# Reading a nanobody's interface with a DUF1059 protein

The starting design is a nanobody that lays its CDR2 loop along a strand of the target, a DUF1059 domain-containing protein from Salegentibacter, and sets CDR3 against a helix. Nothing here was measured: structures and binding effects alike are computational predictions.

Target: MKVYHCRDAGFECKLEIHGDDKEEILRLAEIHALKVHGQEPSDQMREDMERLVRNEKHSPADDVKMNQ

Starting design: QVQLQESGGGLVQAGGSLTLSCAVSGLTFSNYNMGWFRQAPGKEREFVAAINSRGSITYYTDSVKGRFTISRDNAKNTVFLQMNSLKPEDTAVYYCAAGDARYDLHDLYLGNADYWGQGTQVTVSS

This is the structural model for those sequences.
Amino acid sequence: MKVYHCRDAGFECKLEIHGDDKEEILRLAEIHALKVHGQEPSDQMREDMERLVRNEKHSPADDVKMNQ
Amino acid sequence: QVQLQESGGGLVQAGGSLTLSCAVSGLTFSNYNMGWFRQAPGKEREFVAAINSRGSITYYTDSVKGRFTISRDNAKNTVFLQMNSLKPEDTAVYYCAAGDARYDLHDLYLGNADYWGQGTQVTVSS
Repeated sequence: MKVYHCRDAGFECKLEIHGDDKEEILRLAEIHALKVHGQEPSDQMREDMERLVRNEKHSPADDVKMNQ
Repeated sequence: QVQLQESGGGLVQAGGSLTLSCAVSGLTFSNYNMGWFRQAPGKEREFVAAINSRGSITYYTDSVKGRFTISRDNAKNTVFLQMNSLKPEDTAVYYCAAGDARYDLHDLYLGNADYWGQGTQVTVSS
């Protein structure tokens, strides 16, 4: 399960989007930003949003983070 | 004719739990996104939660973060709102809403639903 918080993108917005499919979450986040916040979609906005999608539950199998 | 019938409301102590149900008839339930809204006296109706037709995406307002869970059972034509850790600020009439799944959840988030229930009162006492 993954989550996107609209406020993490810098909006004064209370919306949380939850789902298993990261690509569907990102599509919905872009639509929301356009319709509610007037932000036109861009490659930069998509990249920023991709970094903001987080896992809601960790398990050893889901932990894929690497050292910097 | 389409009917959305909420149930499960009532009086509960702060910190308690309630499960709201909305039974839907007169439409093909699997073609609809479903949502919950609430309205306190003298306030505008506000968005609480929504779930898409397949149940793969949920929206929440952040004031209910971690306390409320929306779910649906398409075999029973029913959408649920599990409300835990209730606060007096959650006191409101809760409305079930249905929007055509050809529109995304964003339209439902904005309150652009095709059908609305009559509401169920939730009262949280201190």

Numbering runs sequentially along each chain, without an antibody scheme. Binder Thr58, Tyr60 and Asp62 form backbone hydrogen bonds with target His18, Glu16 and Lys14, respectively. Binder Tyr59 and Tyr109 both rest on target Leu15, and binder His106 hydrogen-bonds to target His32. Salt bridges join binder Arg54, Asp62 and Asp107 to target Glu24, Arg7 and Lys35.

Each mutant is built on and compared with the current lead, initially the starting design.

## The edge of CDR3

Would Leu110→Met hurt the binder's grip on the target?

Prediction: No, binding should hold about steady. Either side chain only grazes target Val36, so exchanging one hydrophobic residue for another probably changes little. The starting design remains the current lead.

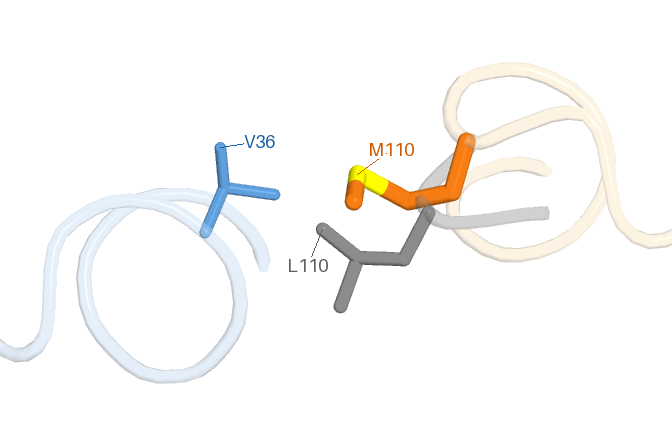
Leu110→Met beside target Val36, with the old side chain gray, the new one orange and target residues blue. Only one of the repeated predictions is pictured each time, with dashes for its possible hydrogen bonds; the text goes by what most predictions agree on, which may be fewer bonds.

## CDR2 and the target's strand

Is binding impaired by Arg54→Lys/Thr58→Phe/Leu110→Met?

Prediction: Not at all; it is enhanced. Binder Phe58 keeps the backbone hydrogen bond to target His18 and adds packing against that residue and Met1. Binder Lys54 gives up the salt bridge to target Glu24, while Met110 still only brushes the target. The ring's added surface is a plausible source of the gain, though it is not tested alone. All three mutations enter the current lead.

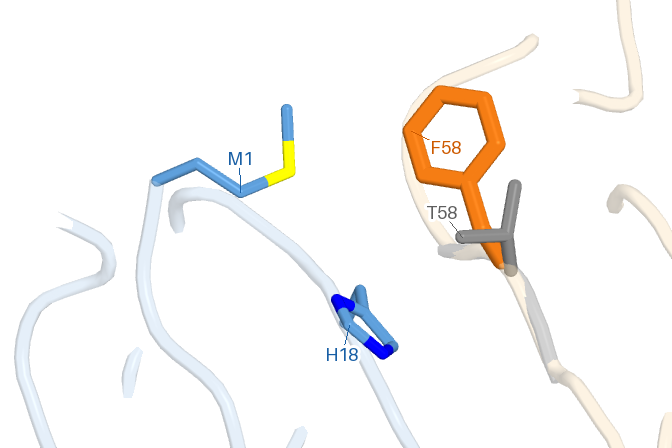
Thr58→Phe with target Met1 and His18.

Plainly, does Phe58→Glu/Tyr59→Val/Tyr109→Val help or harm binding?

Prediction: It harms. Binder Glu58 retains the backbone bond but loses the ring's packing. Val59 still meets target Leu15 and Ile17, whereas Val109 keeps target Leu15 and loses His32. New contacts elsewhere, including a hydrogen bond from binder Ser56 to target Glu24, apparently cannot make up for removing three aromatic rings. The current lead stands.

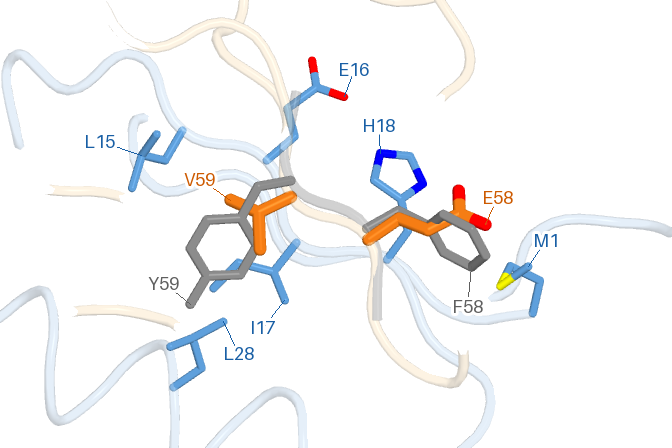
Tyr59→Val and Phe58→Glu with target Met1, Leu15, Ile17, His18 and Leu28.

Would Ile57→Met/Tyr59→Leu loosen the binder's hold?

Prediction: No, it would improve it greatly. Binder Ile57 lies against target Glu24 and Leu28; the longer, unbranched methionine reaches target Gly19, Glu24 and Ile25. Leu59 preserves the contacts with target Leu15 and Ile17 using less bulk, and binder Thr69 now meets target Pro60. The pair may simply fit this largely hydrophobic surface better. Both mutations are carried forward.

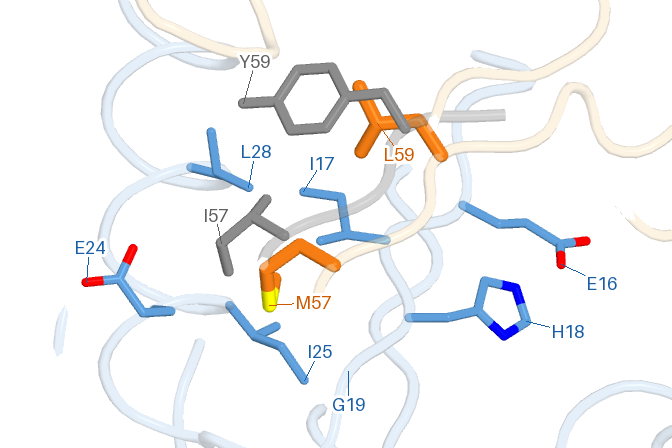
Ile57→Met and Tyr59→Leu with target Ile17, Gly19, Glu24, Ile25 and Leu28.

Is binding impaired by Ser56→Asp/Phe58→Thr/Asp107→Gly?

Prediction: Yes, severely. Binder Thr58 loses the packing against target Met1 and His18, and Gly107 cannot form the salt bridge to target Lys35. Asp56, like the serine, only skims the surface, but it brings a negative charge near target Asp20. Any of these could contribute, and none is kept.

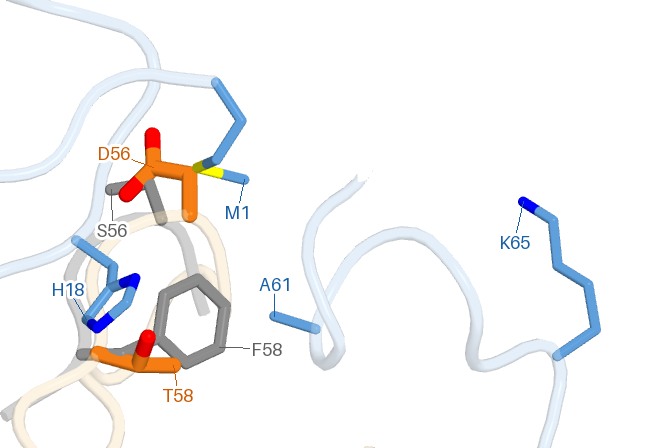
Phe58→Thr and Ser56→Asp with target Met1, His18, Ala61 and Lys65.

Does Leu59→Tyr help binding or harm it?

Prediction: It harms it greatly. Tyrosine keeps the contacts with target Leu15 and Ile17 and even adds Leu28, so the contacts do not explain the drop. This reversal does suggest that leucine matters to the gain from Ile57→Met/Tyr59→Leu. The current lead keeps Leu59.

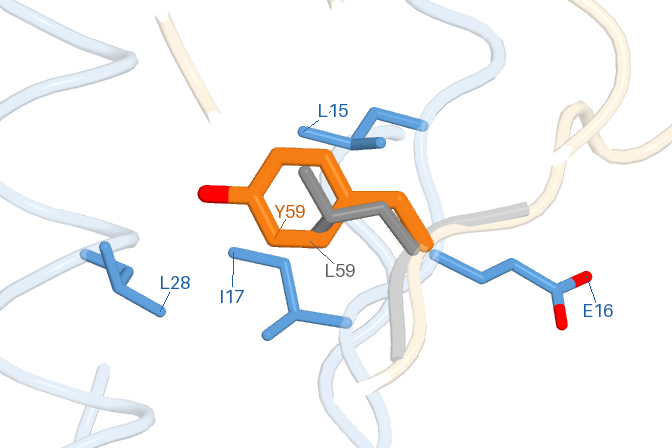
Leu59→Tyr with target Leu15, Glu16, Ile17 and Leu28.

## CDR3 and the target's helix

Would Asp104→Lys hurt the binder's grip?

Prediction: Yes, it would weaken binding. In the current lead, binder Asp104 forms a salt bridge with target Arg27. Lysine trades that for packing against target Ile31, and its positive charge probably sits poorly by a helix bearing Arg27 and Lys35. Contacts with target Gly19 and Pro60 also disappear. Asp104 stays.

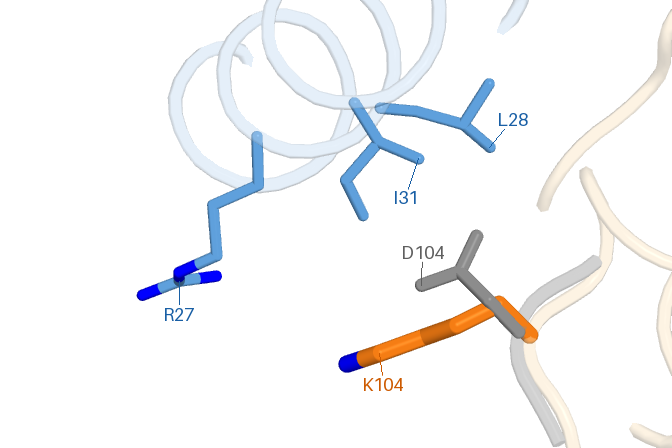
Asp104→Lys with target Arg27, Leu28 and Ile31.

Is binding impaired by Tyr109→His?

Prediction: Yes, badly. Binder Tyr109 spans target Leu15 on the strand and His32 on the helix, but histidine touches only Leu15. The smaller, more polar ring seems unable to cover both. The contacts with target Gly19 and Pro60 are lost here too, and the mutant is set aside.

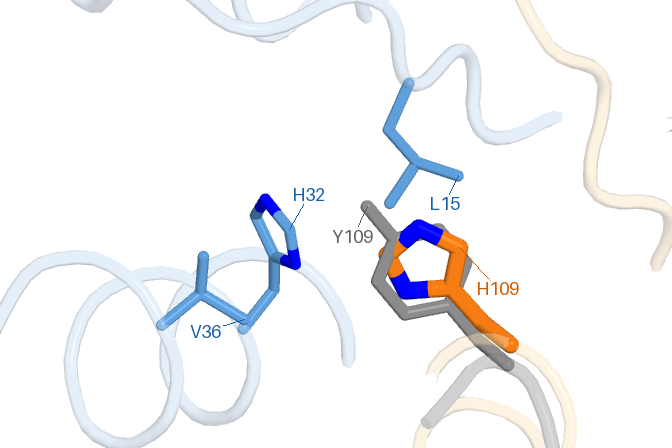
Tyr109→His with target Leu15, His32 and Val36.

Put plainly, does Leu105→Tyr/Tyr109→Pro help or harm binding?

Prediction: It harms, by a wide margin. Neither residue at binder position 105 makes a lasting target contact. Pro109 holds on to target Leu15 but loses His32, and proline's constrained backbone may also strain the loop. That points toward position 109, though the two mutations are not separated. The current lead is unchanged.

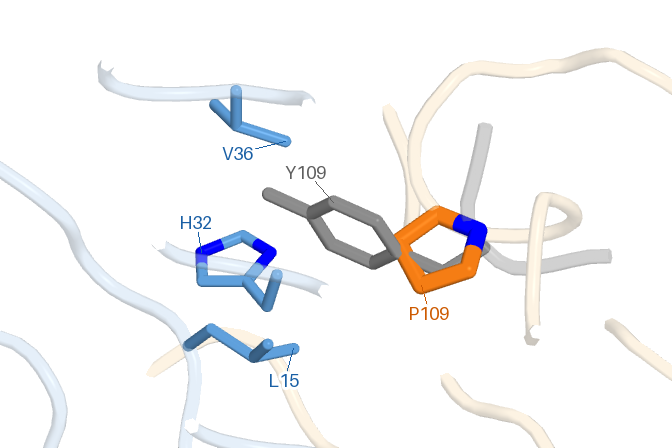
Tyr109→Pro with target Leu15, His32 and Val36.

Would His106→Asn weaken the binder's hold?

Prediction: No, it would strengthen it. Asparagine keeps the hydrogen bond to target His32 and the packing against Ile31 and His32. It gives up contact with target Lys35 but gains a hydrogen bond to the backbone of target Leu28, which suggests that a compact amide suits this spot. Meanwhile binder Asp104 switches its salt bridge from target Arg27 to Lys35, and binder Tyr109 reaches target Val36. This mutant becomes the current lead.

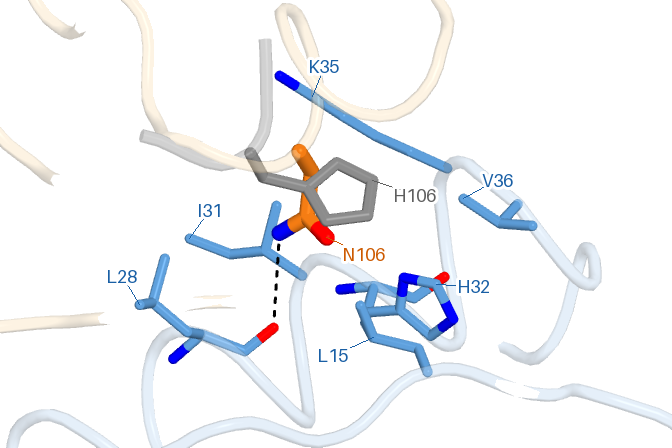
His106→Asn with target Leu28, Ile31, His32, Lys35 and Val36.

Is binding impaired by Asn106→Phe/Asp107→Asn?

Prediction: Yes, severely. The mutant cannot be placed reliably on the target, so its contacts are unknown. On chemical grounds, phenylalanine cannot make the side-chain hydrogen bonds of binder Asn106, and neutral Asn107 cannot form a salt bridge with target Lys35. Neither mutation is kept.

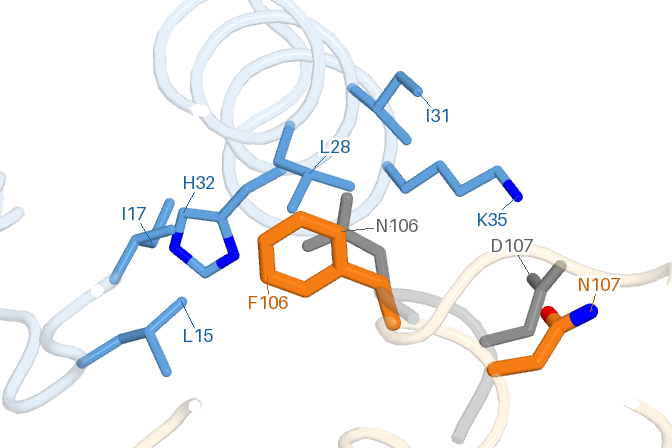
Asn106→Phe and Asp107→Asn with target Leu28, Ile31, His32 and Lys35.

## Both loops around target Leu15

Does Phe58→Arg/Leu59→His/Asp107→Thr help or harm binding?

Prediction: It harms it greatly. Binder Arg58 keeps only the backbone bond to target His18, and Thr107 hardly reaches target Lys35, ending that salt bridge. His59 touches target Leu15, Ile17 and Leu28, but a polar ring may be a poor match for those hydrophobic side chains. The blame cannot be divided, and the current lead stands.

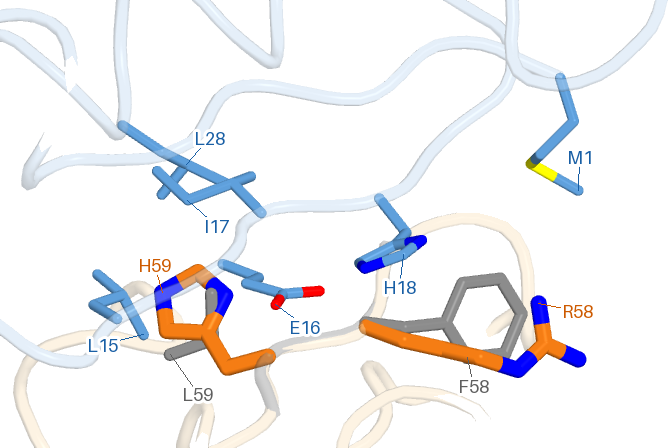
Phe58→Arg and Leu59→His with target Met1, Leu15, Ile17, His18 and Leu28.

Would Leu59→Pro hurt the binder's grip?

Prediction: Yes, it would weaken it sharply. Proline loses leucine's contacts with target Leu15 and Ile17, and the binder shifts position. Binder Met57 leaves target Ile25, and binder Asp62 loses its salt bridge to target Arg7. Proline probably distorts the stretch of backbone that pairs with the target's strand. The mutant is dropped.

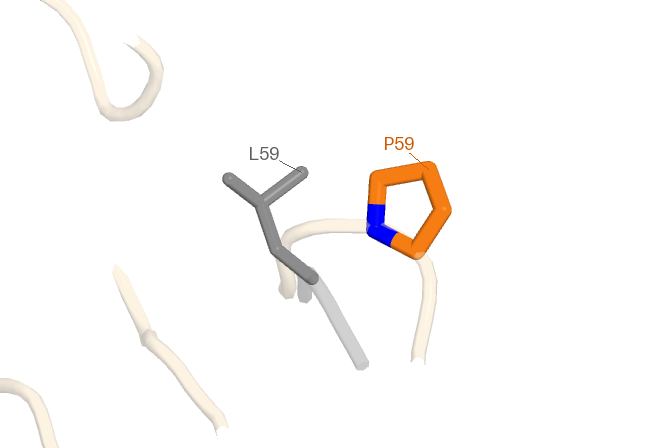
Leu59→Pro, with the old binder laid onto the new pose and no target residue close enough to draw.

Is binding impaired by Tyr109→Asn?

Prediction: Yes, it is impaired. Binder Tyr109 now covers target Leu15, His32 and Val36, whereas asparagine reaches only Leu15. Binder Phe47 gains contact with that leucine, but apparently cannot stand in for the missing ring. Tyr109 stays.

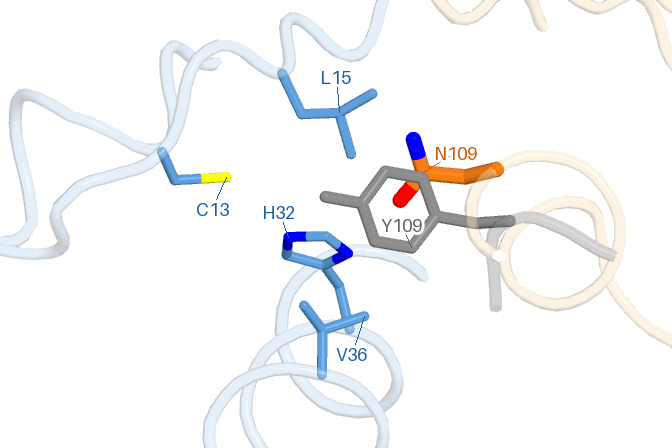
Tyr109→Asn with target Cys13, Leu15, His32 and Val36.

In plain terms, does Asp104→Gly/Tyr109→Phe help or harm binding?

Prediction: It harms, and by a lot. Binder Phe109 touches the same target residues as tyrosine, while Gly104 loses both the packing against target Ile31 and the salt bridge to Lys35. Glycine, which may also loosen the loop, is the likelier cause, but a role for the tyrosine hydroxyl cannot be excluded. Neither mutation is carried forward.

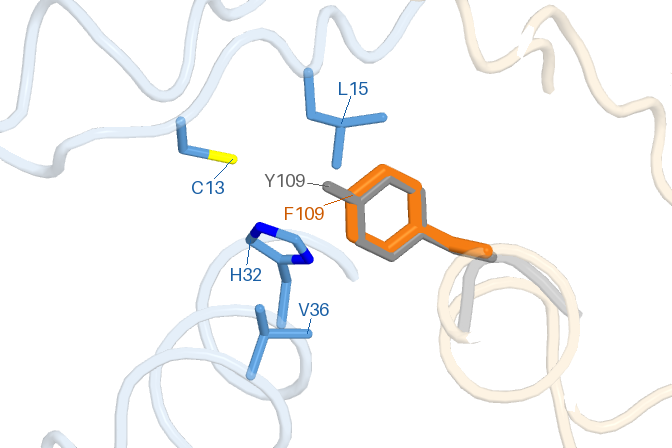
Tyr109→Phe with target Cys13, Leu15, His32 and Val36.

Would Leu59→Tyr hurt the current lead's grip?

Prediction: No, it would improve it. Tyrosine keeps target Leu15 and Ile17 and adds Leu28. Binder Met57 regains target Gly19, while binder Leu105 loses its contact with target Leu28. The same mutation fares far worse in the earlier background, which differs only in having His106 instead of Asn106. Since Tyr59 and Asn106 both meet target Leu28, the smaller residue at 106 may leave room for the ring, although the contacts do not establish this. Tyr59 is kept.

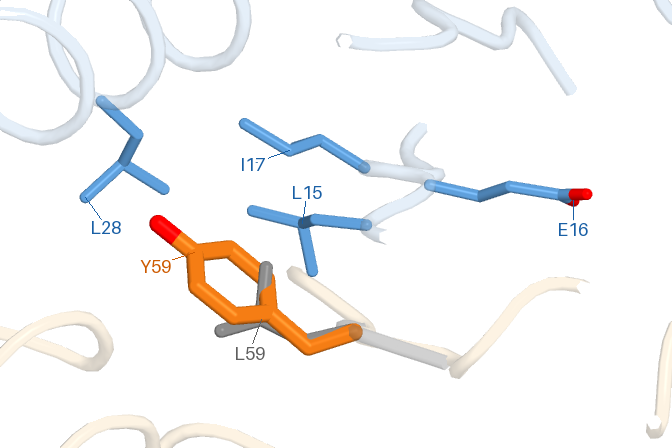
Leu59→Tyr with target Leu15, Glu16, Ile17 and Leu28.

## The whole interface

This mutant is the best design overall, predicted to bind far better than the start. It carries Arg54→Lys/Ile57→Met/Thr58→Phe/His106→Asn/Leu110→Met, with position 59 back at its original tyrosine.

Final design: QVQLQESGGGLVQAGGSLTLSCAVSGLTFSNYNMGWFRQAPGKEREFVAAINSKGSMFYYTDSVKGRFTISRDNAKNTVFLQMNSLKPEDTAVYYCAAGDARYDLNDLYMGNADYWGQGTQVTVSS

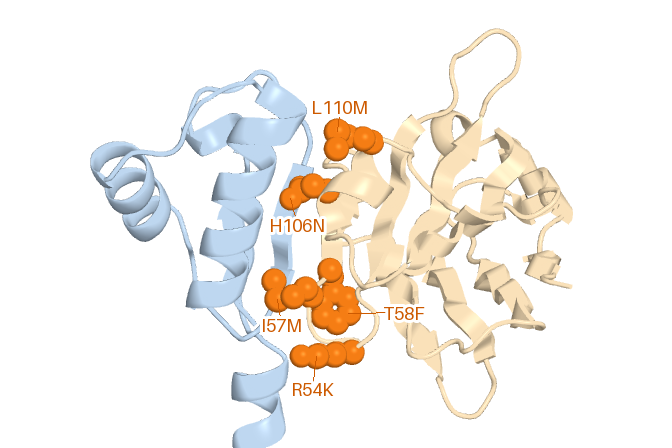
The final complex, with the target pale blue, the binder pale orange and side chains that differ from the start as orange spheres.

So what does this target want? Along its strand, the predictions favor intact backbone pairing through binder positions 58, 60 and 62, supported by hydrophobic side chains. Binder Phe58 covers target Met1 and His18, and binder Met57 reaches the helix, though both enter alongside other mutations. Binder position 59 needs a side chain that covers target Leu15 and Ile17, chosen together with position 106: leucine is favored with His106, and tyrosine with Asn106.

At the helix, the predictions favor a compact hydrogen-bonding amide at binder position 106, acidic residues at 104 and 107 facing target Lys35, and a tyrosine at 109 spanning target Leu15, His32 and Val36. They argue against proline at 59, a positive charge at 104, smaller side chains at 109, and combinations that strip away the ring at 58 or either of those acidic groups.